# Fitting an antibody to the charged strands of Sm D2

The site on small nuclear ribonucleoprotein Sm D2, from flowering plants (Mesangiospermae), posed a problem of mixed chemistry. Its strands displayed arginines, a lysine and a glutamate close to nonpolar side chains. A binder had to cover this surface while compensating for the water that any buried charge would give up.

Target sequence: MMSVKNNTQVLINCRNNKKLLGRVRAFDRHCNMVLENVREMWTEIPKTGRGKKKALPVNKDRFISKMFLRGDSVIIVLRNPK

Starting antibody Fv: VH: QVQLVQSGAEVKKPGASVKVSCKGSGYTFTRYPIHWVRQAPGQRLEWIGEIFPADGFTYYNQKFKGRVTLTVDISASTAYMELSSLRSEDTAVYYCARASNSIKSLDTLLVWGQGTLVTVSS VL: DVVMTQSPLSLPVTPGEPASISCRSSQSLLLIILGSLLNWYLQKPGQSPQLLIYGASNRFSGVPDRFSGSGSGTDFTLKISRVEAEDVGVYYCMQILEKPYTFGQGTKVEIK

Co-folded model of the target and the binder:
């Protein structure tokens, strides 16, 4: 079992078009991860817009104190964003 | 064998500061966070904060924000907790503990120091 | 902060009898895959706390099987099937879902 020892901020692009900004606490060889203090971010386009005109995108986020992330959900991991 | 050995008991006056050391041995110091927990006489255990030795990143219980500073000296495999502006209610045993990094037991405090009694009295 | 509430706070027991300690959290400690992020510790007189149970129900290595943990979400129980003299001390539940991590008030178990 792999243990997290890096404990650094990462930005993760997920296959469900969500981004996760958080600290990697544990990971394994299949890129499954435990993340801490995660800001989950995504954009929605409301469906109530007219057929000829799109509604403006709305940025959404939520805080997740700890989470397990399946490695098969990950597209890319960026360490130390900014 | 994994061990955490803390500095000895301290007696302080109100308004002073105290710095407690916690030396780790038997493991790679930078791979695990160190947590600090205190216990006033007859009271529950109280989490103070944690430090990640590899990058010095800290999380503090807001109750202590502004009065507590956690640091590490990697070359000495030693963590420090400094508490300033001491009050009589800060009289407590202060513990350091090393947390597990295993997924199933993440942040479980497995290895504890022996405790350091800090007495604050006029 | 997540508030942890233990009951009873004092538990005198007769040796060989069972004991049961309740711990309740102000919010669910349950996560998918990770389970309930609740640990139980015993602090014997004059000693540092020692881990008994992690993840609500997993007995730590070397802990006698007379100790068992159960519960999920917000309600948790530690049971001692037959209390021994060496089990005297204060038992704490601790949540590790959200910082600051918080402990229950403690349950003092003593022989009567």
């Amino acid at each position: 079992m792999m243990s997290v020892k890096n404990n650094t901020q990462v930005l993760i692009n997920c296959r469900n078009n969500k981004k996760l900004l958080g600290r990697v606490r544990a990971f394994d060889r299949h890129c499954n991860m435990v993340l801490e203090n995660v800001r989950e971010m995504w954009t929605e386009i409301p469906k109530t817009g007219r057929g000829k005109k799109k509604a403006l995108p709305v940025n959404k986020d939520r805080f997740i104190s700890k989470m397990f992330l399946r490695g098969d959900s990950v597209i890319i991991v960026l360490r130390n964003p900014k | 064998q994994v061990q955490l050995v803390q500095s000895g008991a301290e007696v302080k006056k109100p308004g002073a500061s105290v710095k407690v050391s916690c030396k780790g041995s038997g493991y790679t110091f930078t791979r695990y966070p160190i947590h600090w927990v205190r216990q006033a006489p007859g009271q529950r255990l109280e989490w103070i904060g944690e430090i990640f030795p590899a990058d010095g990143f800290t999380y503090y219980n807001q109750k202590f924000k502004g009065r507590v500073t956690l640091t590490v000296d990697i070359s000495a495999s030693t963590a420090y907790m400094e508490l300033s502006s001491l009050r009589s209610e800060d009289t407590a045993v202060y513990y350091c503990a090393r947390a597990s990094n295993s997924i199933k037991s993440l942040d479980t405090l497995l290895v504890w120091g022996q405790g350091t009694l800090v007495t604050v009295s006029s | 902060d997540v508030v942890m509430t233990q009951s009873p706070l004092s538990l005198p027991v007769t040796p060989g009898e069972p004991a049961s300690i309740s711990c309740r959290s102000s919010q669910s400690l349950l996560l998918i895959i990770l389970g309930s992020l609740l640990n139980w510790y015993l602090q014997k007189p004059g000693q540092s706390p020692q881990l008994l149970i992690y993840g609500a129900s997993n007995r730590f290595s070397g802990v006698p099987d007379r100790f068992s943990g159960s519960g999920s979400g917000t309600d948790f129980t530690l049971k001692i099937s037959r209390v021994e003299a060496e089990d005297v001390g204060v038992y704490y539940c601790m949540q590790i879902l959200e910082k600051p991590y918080t402990f229950g008030q403690g349950t003092k178990v003593e022989i009567k």

Structures and outcomes alike were computed, and nothing was measured in a laboratory. Each mutant was compared with the parent sequence, meaning the best design up to that point. Binder residues are marked VH or VL, and unmarked residues belong to the target. Numbering is sequential along each chain and follows no antibody scheme.

## CDR-H2 and the VL loops

As a result of VH F52R, predicted affinity was lost. VH F52, in CDR-H2, had rested against the target's N7 and R25, whereas the mutant could not be placed reliably on the target. Repulsion between the new arginine and R25 was a plausible cause.

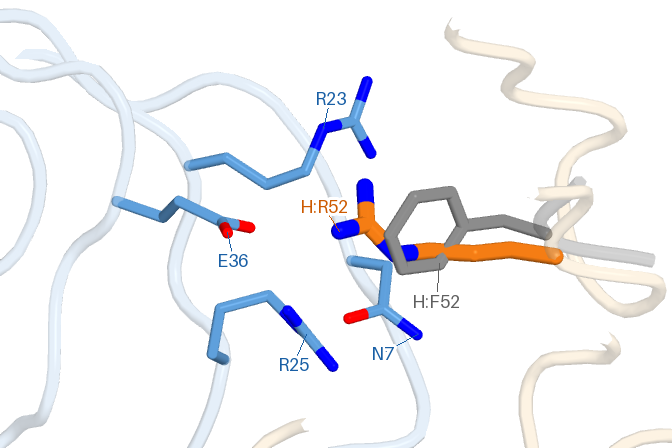
VH F52R laid onto the parent's pose, with the old side chain in gray, the new one in orange and target residues N7, R23, R25 and E36 in blue. Each close-up shows one of several predicted models, with close polar atoms joined by dashes; only those that persist from model to model count as bonds in the text.

With VL S36N swapped in, the design was predicted to bind much like the parent sequence. Neither serine nor asparagine at this CDR-L1 position kept a steady contact with the target. Elsewhere, VH L106 left V34 and VL L34 left F68, while VL K99 no longer sat near the like charge of R25, so small losses and gains may have cancelled.

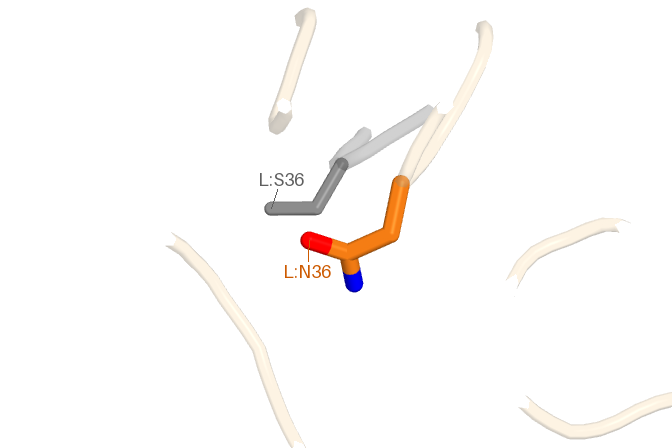
VL S36N, with no target residue near enough to be drawn.

The VL I96Y mutant was modelled as neither stronger nor weaker than its parent. This CDR-L3 position hydrogen-bonded to K66 through its backbone both before and after, which probably explained why the larger side chain mattered little.

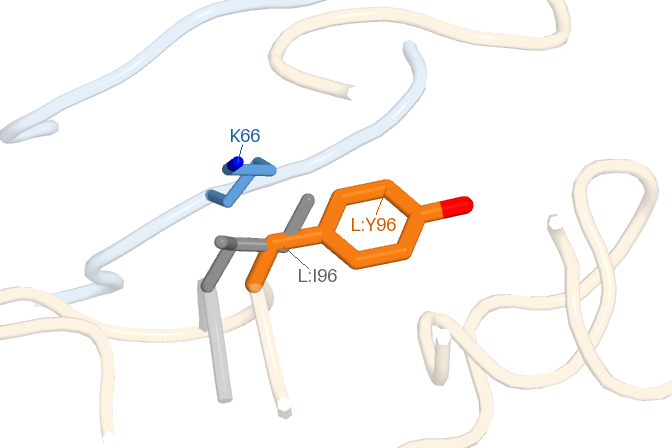
VL I96Y beside target residue K66.

The computed verdict on VH F52Y was reduced binding. The mutation merely added a hydroxyl to the ring that lay against N7 and R25, yet no dependable pose emerged. Charge could not explain this loss. Taken with the arginine mutant, it suggested that the starting interface had little room here for a longer, more polar side chain.

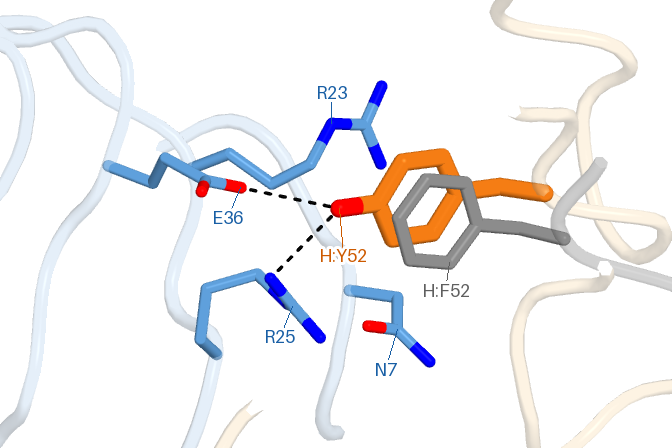
VH F52Y with target residues N7, R23, R25 and E36.

## Around the target's R25 and E36

With VH P33Y, predicted affinity was gained. The proline in CDR-H1 had only grazed R25, but tyrosine lay against it and hydrogen-bonded to R23. VH E50 also formed a salt bridge with R25, and VH I103 reached N32 and F68. In exchange, VH F52 and VH Y59 lost their packing against R25 and N37 respectively, and VL Y101 lost its hydrogen bond to E36. Tyrosine likely suited this spot because it offers arginines both an aromatic face and a hydroxyl. This mutant became the parent sequence.

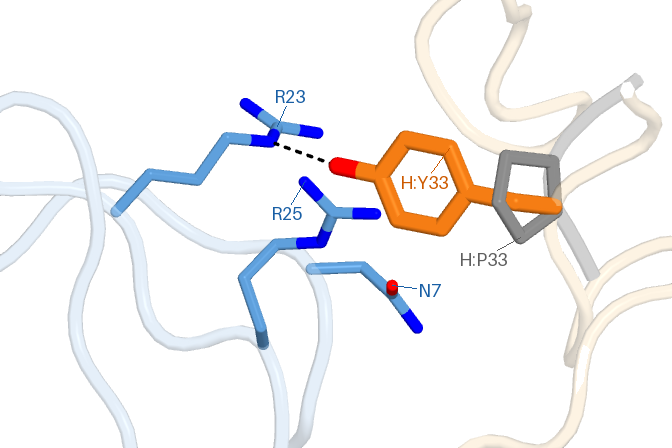
VH P33Y with target residues N7, R23 and R25.

Swapping in VH N101L gave a weaker predicted binder. The CDR-H3 asparagine had brushed R25 and A26, and leucine brushed only A26. VH D107 even gained a salt bridge to K66, so the contacts did not account for the loss.

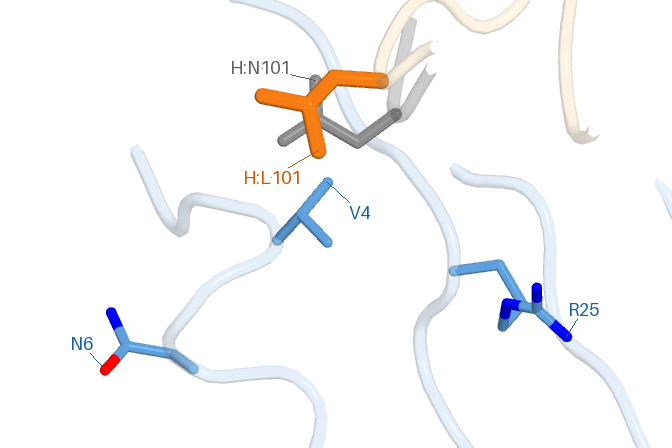
VH N101L with target residues V4, N6 and R25.

The VL K99R mutant, built from the same parent, was computed to be the weaker binder. Like lysine, arginine in this CDR-L3 position paired with E36 while lying near the positive R25. VH D55 and VH F57 picked up contacts with N7, and VH E50 moved clear of E36, but VH Y33 lost its hydrogen bond to R23. The bulkier cation may have shifted the surrounding fit despite conserving the charge.

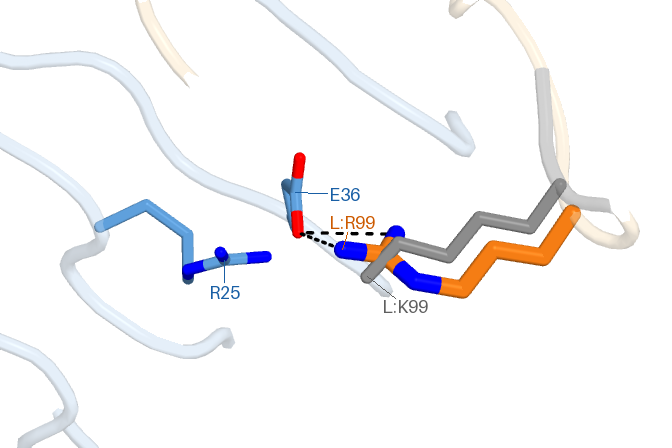
VL K99R with target residues R25 and E36.

For VH Y33Q, the predicted verdict was sharply reduced binding. Tyrosine had bonded to R23 and covered R25, and with glutamine the complex had no trustworthy arrangement. Since glutamine can also form hydrogen bonds, the missing ring was the likelier cause.

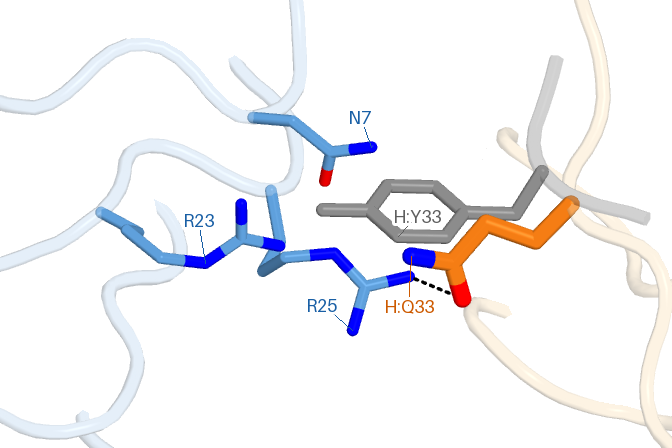
VH Y33Q with target residues N7, R23 and R25.

## Around the target's K66

As a result of VL L31Y, modelled affinity fell. The CDR-L1 leucine had leaned on K66. Tyrosine instead lay against M67 and hydrogen-bonded to the backbone of K66 and M67, while VH F52 met T8. However, the hydrogen bonds to K66 from the VL I96 backbone and from VL Y101 disappeared. The new interactions apparently did not repay those they displaced.

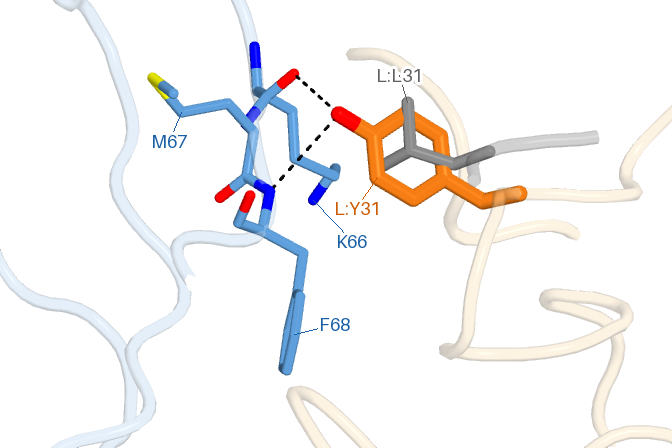
VL L31Y with target residues K66, M67 and F68.

Once VH D107G was swapped in, the design ended up a far weaker binder in the prediction. The CDR-H3 aspartate had formed a salt bridge with R25, although it also lay near the negative E36. The glycine mutant found no convincing pose. Loss of the countercharge probably mattered, and glycine may also have loosened the loop.

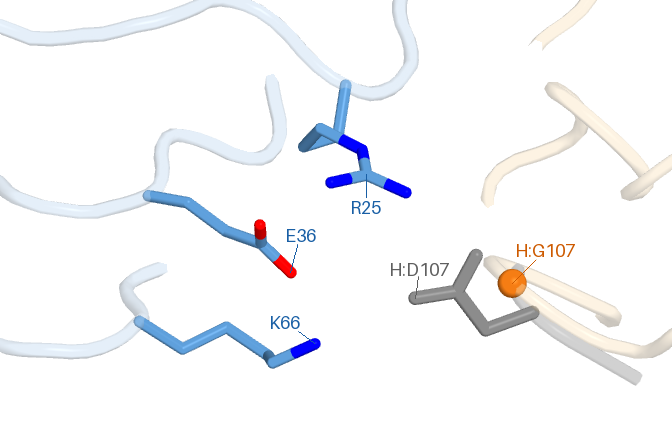
VH D107G with target residues R25, E36 and K66.

The VL I96S mutant was expected to bind about as strongly as the parent sequence. Its backbone hydrogen bond to K66 survived again. VH I103 gained contact with M33, VL I33 with R70 and the VL L97 backbone with K66, while VL L34 left V34, all with no evident net effect.

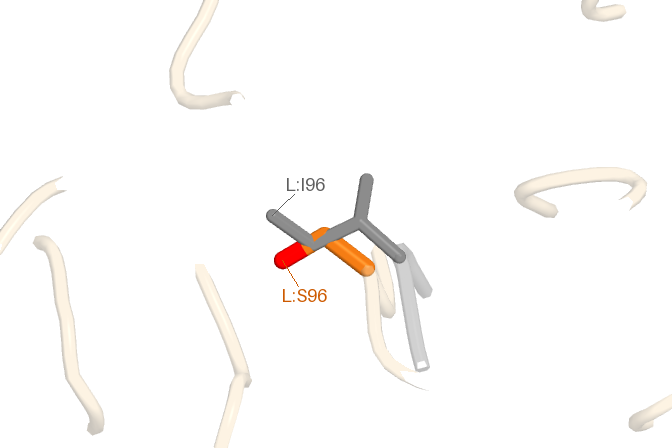
VL I96S, with no target residue within drawing distance.

## The charged cluster and the nonpolar patch at V34 and F68

The computed verdict on VH E50Y + VL I32P was improved binding. VH E50, in CDR-H2, had paired with R25 at the cost of sitting near E36. Tyrosine hydrogen-bonded to R25 and lay against it, plausibly holding the arginine without repelling the glutamate. VH Y33 also switched its hydrogen bond from R23 to R25. VL position 32 only skimmed F68 as either residue, but proline could have reshaped CDR-L1, so neither mutation could be credited alone. Both were carried into the parent sequence.

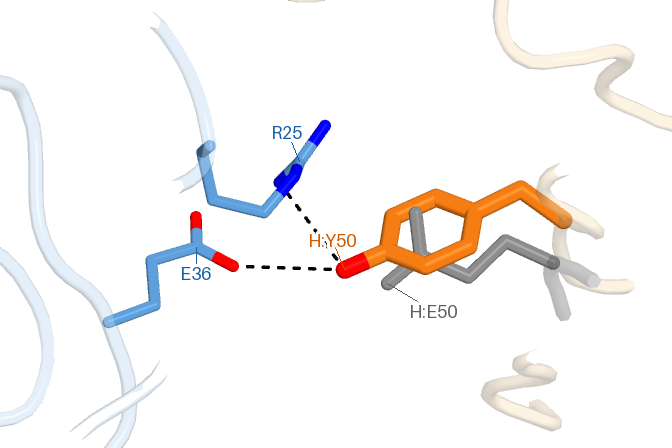
VH E50Y with target residues R25 and E36.

Through VH Y33R + VH Y50F, a great deal of predicted affinity was lost. Each tyrosine had both covered and hydrogen-bonded to R25, and VH Y33 had done the same with N7. The mutant's placement was too uncertain to read. It put a positive charge near the target's arginines and removed a hydroxyl, and either change could have contributed.

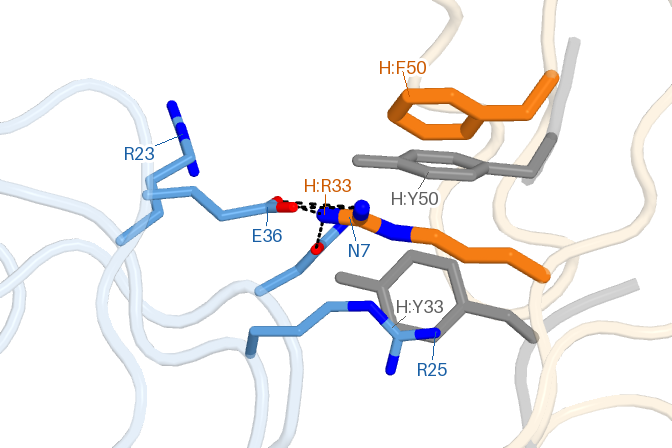
VH Y33R + VH Y50F with target residues N7, R23, R25 and E36.

Swapping in VH L106F + VL Y101R left a much weaker modelled binder. VH L106, in CDR-H3, had nestled against R25, A26 and V34, while VL Y101, in CDR-L3, had hydrogen-bonded to K66. No reliable pose remained. Crowding by phenylalanine and repulsion between arginine and K66 were both reasonable explanations, and this mutant could not separate them.

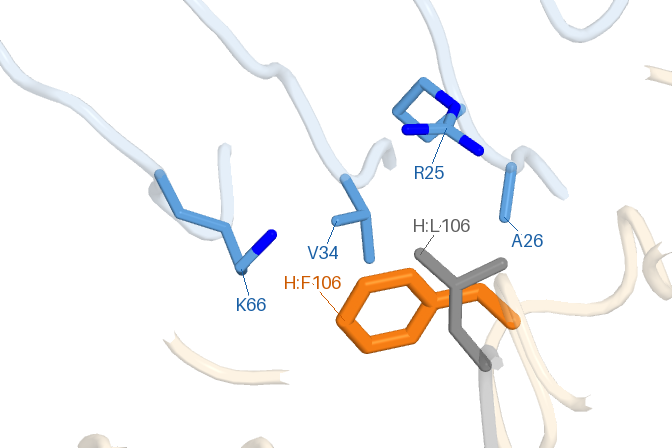
VH L106F with target residues R25, A26, V34 and K66.

Set against its parent, the VL I33G mutant was the stronger predicted binder. The CDR-L1 isoleucine had pressed on F68, which glycine hardly reached, but VL L31 now extended its packing to M67 and F68. Across the interface, VH Y33 regained its hydrogen bond to R23 and gave up that to N7, and VH F52 came away from N6 and N7. Less bulk or a more flexible backbone may have let the loop settle differently. This mutant became the parent sequence.

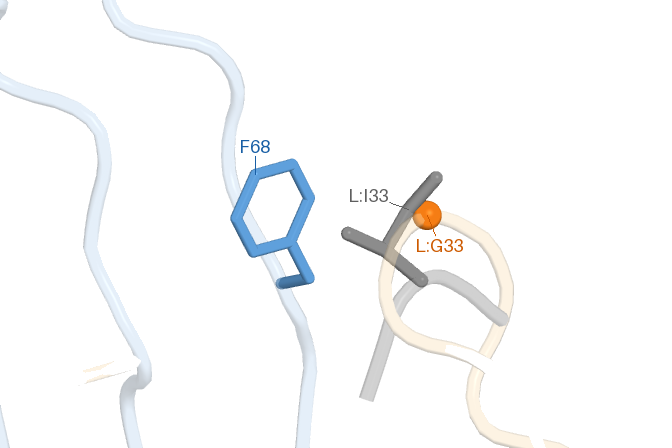
VL I33G beside target residue F68.

## CDR-L3 and the VH loops facing R23

On VL I96A, the modelled verdict was essentially unchanged binding. Alanine kept the backbone hydrogen bond to K66, as tyrosine and serine had. Such different side chains giving similar outcomes suggested that the main chain did the work.

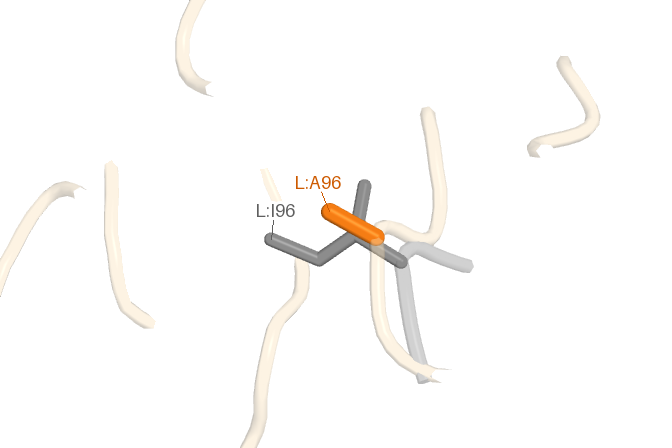
VL I96A, with no target residue close enough to appear.

With VH F52E, predicted affinity was neither gained nor lost. In this parent the phenylalanine made only glancing contact with R23. Glutamate lay against N7, and VH Y33 lost its hydrogen bond to R23. The contrast with arginine and tyrosine might have reflected the ring's diminished role, or the suitability of an acid near the target's arginines. Because the parents differed, the question stayed open.

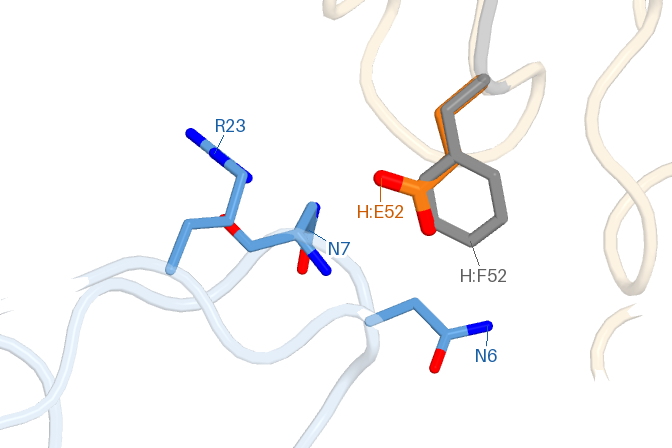
VH F52E with target residues N6, N7 and R23.

With VH Y33Q + VL E98S swapped in, the design ended up a weaker computed binder. Glutamine kept a hydrogen bond to R25, but lacked the tyrosine's packing there and its bond to R23. VH Y50 also lost its hold on R25 and E36, and VL K99 came near the like charge of K66. VL E98, in CDR-L3, had scarcely reached S65, and serine made no lasting contact. The earlier single mutant pointed to VH Y33Q as the likelier cause, though VL E98S was never tested alone.

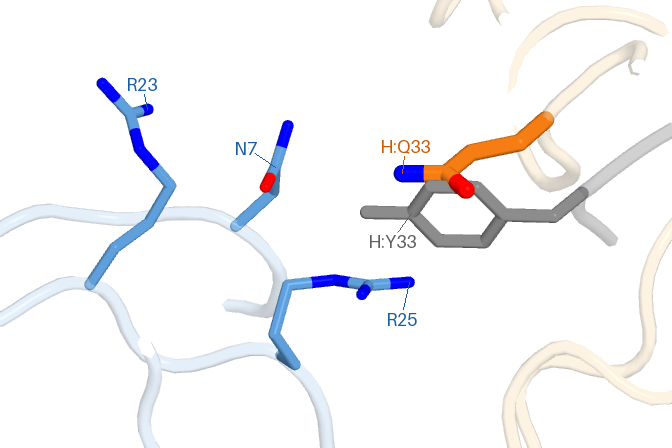
VH Y33Q with target residues N7, R23 and R25.

## The interface as a whole

The best design carried VH P33Y + VH E50Y + VL I32P + VL I33G. It was predicted to bind far better than the starting Fv, with moderate confidence in the modelled interface.

Final sequence: VH: QVQLVQSGAEVKKPGASVKVSCKGSGYTFTRYYIHWVRQAPGQRLEWIGYIFPADGFTYYNQKFKGRVTLTVDISASTAYMELSSLRSEDTAVYYCARASNSIKSLDTLLVWGQGTLVTVSS VL: DVVMTQSPLSLPVTPGEPASISCRSSQSLLLPGLGSLLNWYLQKPGQSPQLLIYGASNRFSGVPDRFSGSGSGTDFTLKISRVEAEDVGVYYCMQILEKPYTFGQGTKVEIK

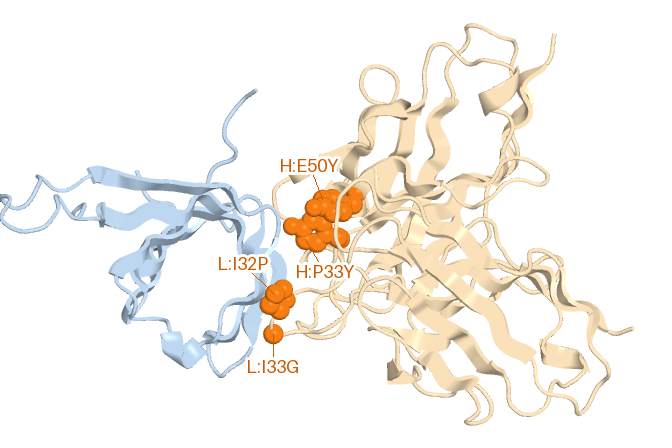
The whole final complex, with the target in pale blue, the binder in pale orange and the side chains that differ from the start as orange spheres.

The predictions favored surrounding the target's arginines with aromatic rings and acids. R25 was held by tyrosines at VH positions 33 and 50 together with VH D107, the evidence being most direct for VH Y33 and VH D107. R23 met VH Y33, VH D55 and VH F57, although the latter two were never varied. For pairing with E36, lysine was preferred to arginine at VL position 99.

On the nonpolar side, the favored design laid aliphatic side chains across the patch around V34 and F68, using VH I103, VH L106, VL L31 and VL L34, with glycine preferred to isoleucine at VL position 33. K66 formed hydrogen bonds with VL Y101 and with the backbone of VL position 96, where every side chain tried was tolerated.

The predictions argued against removing the ring of VH Y33 or the acid of VH D107, against tyrosine at VL position 31 or leucine at VH position 101, and, more tentatively, against adding positive charge near R25 or K66.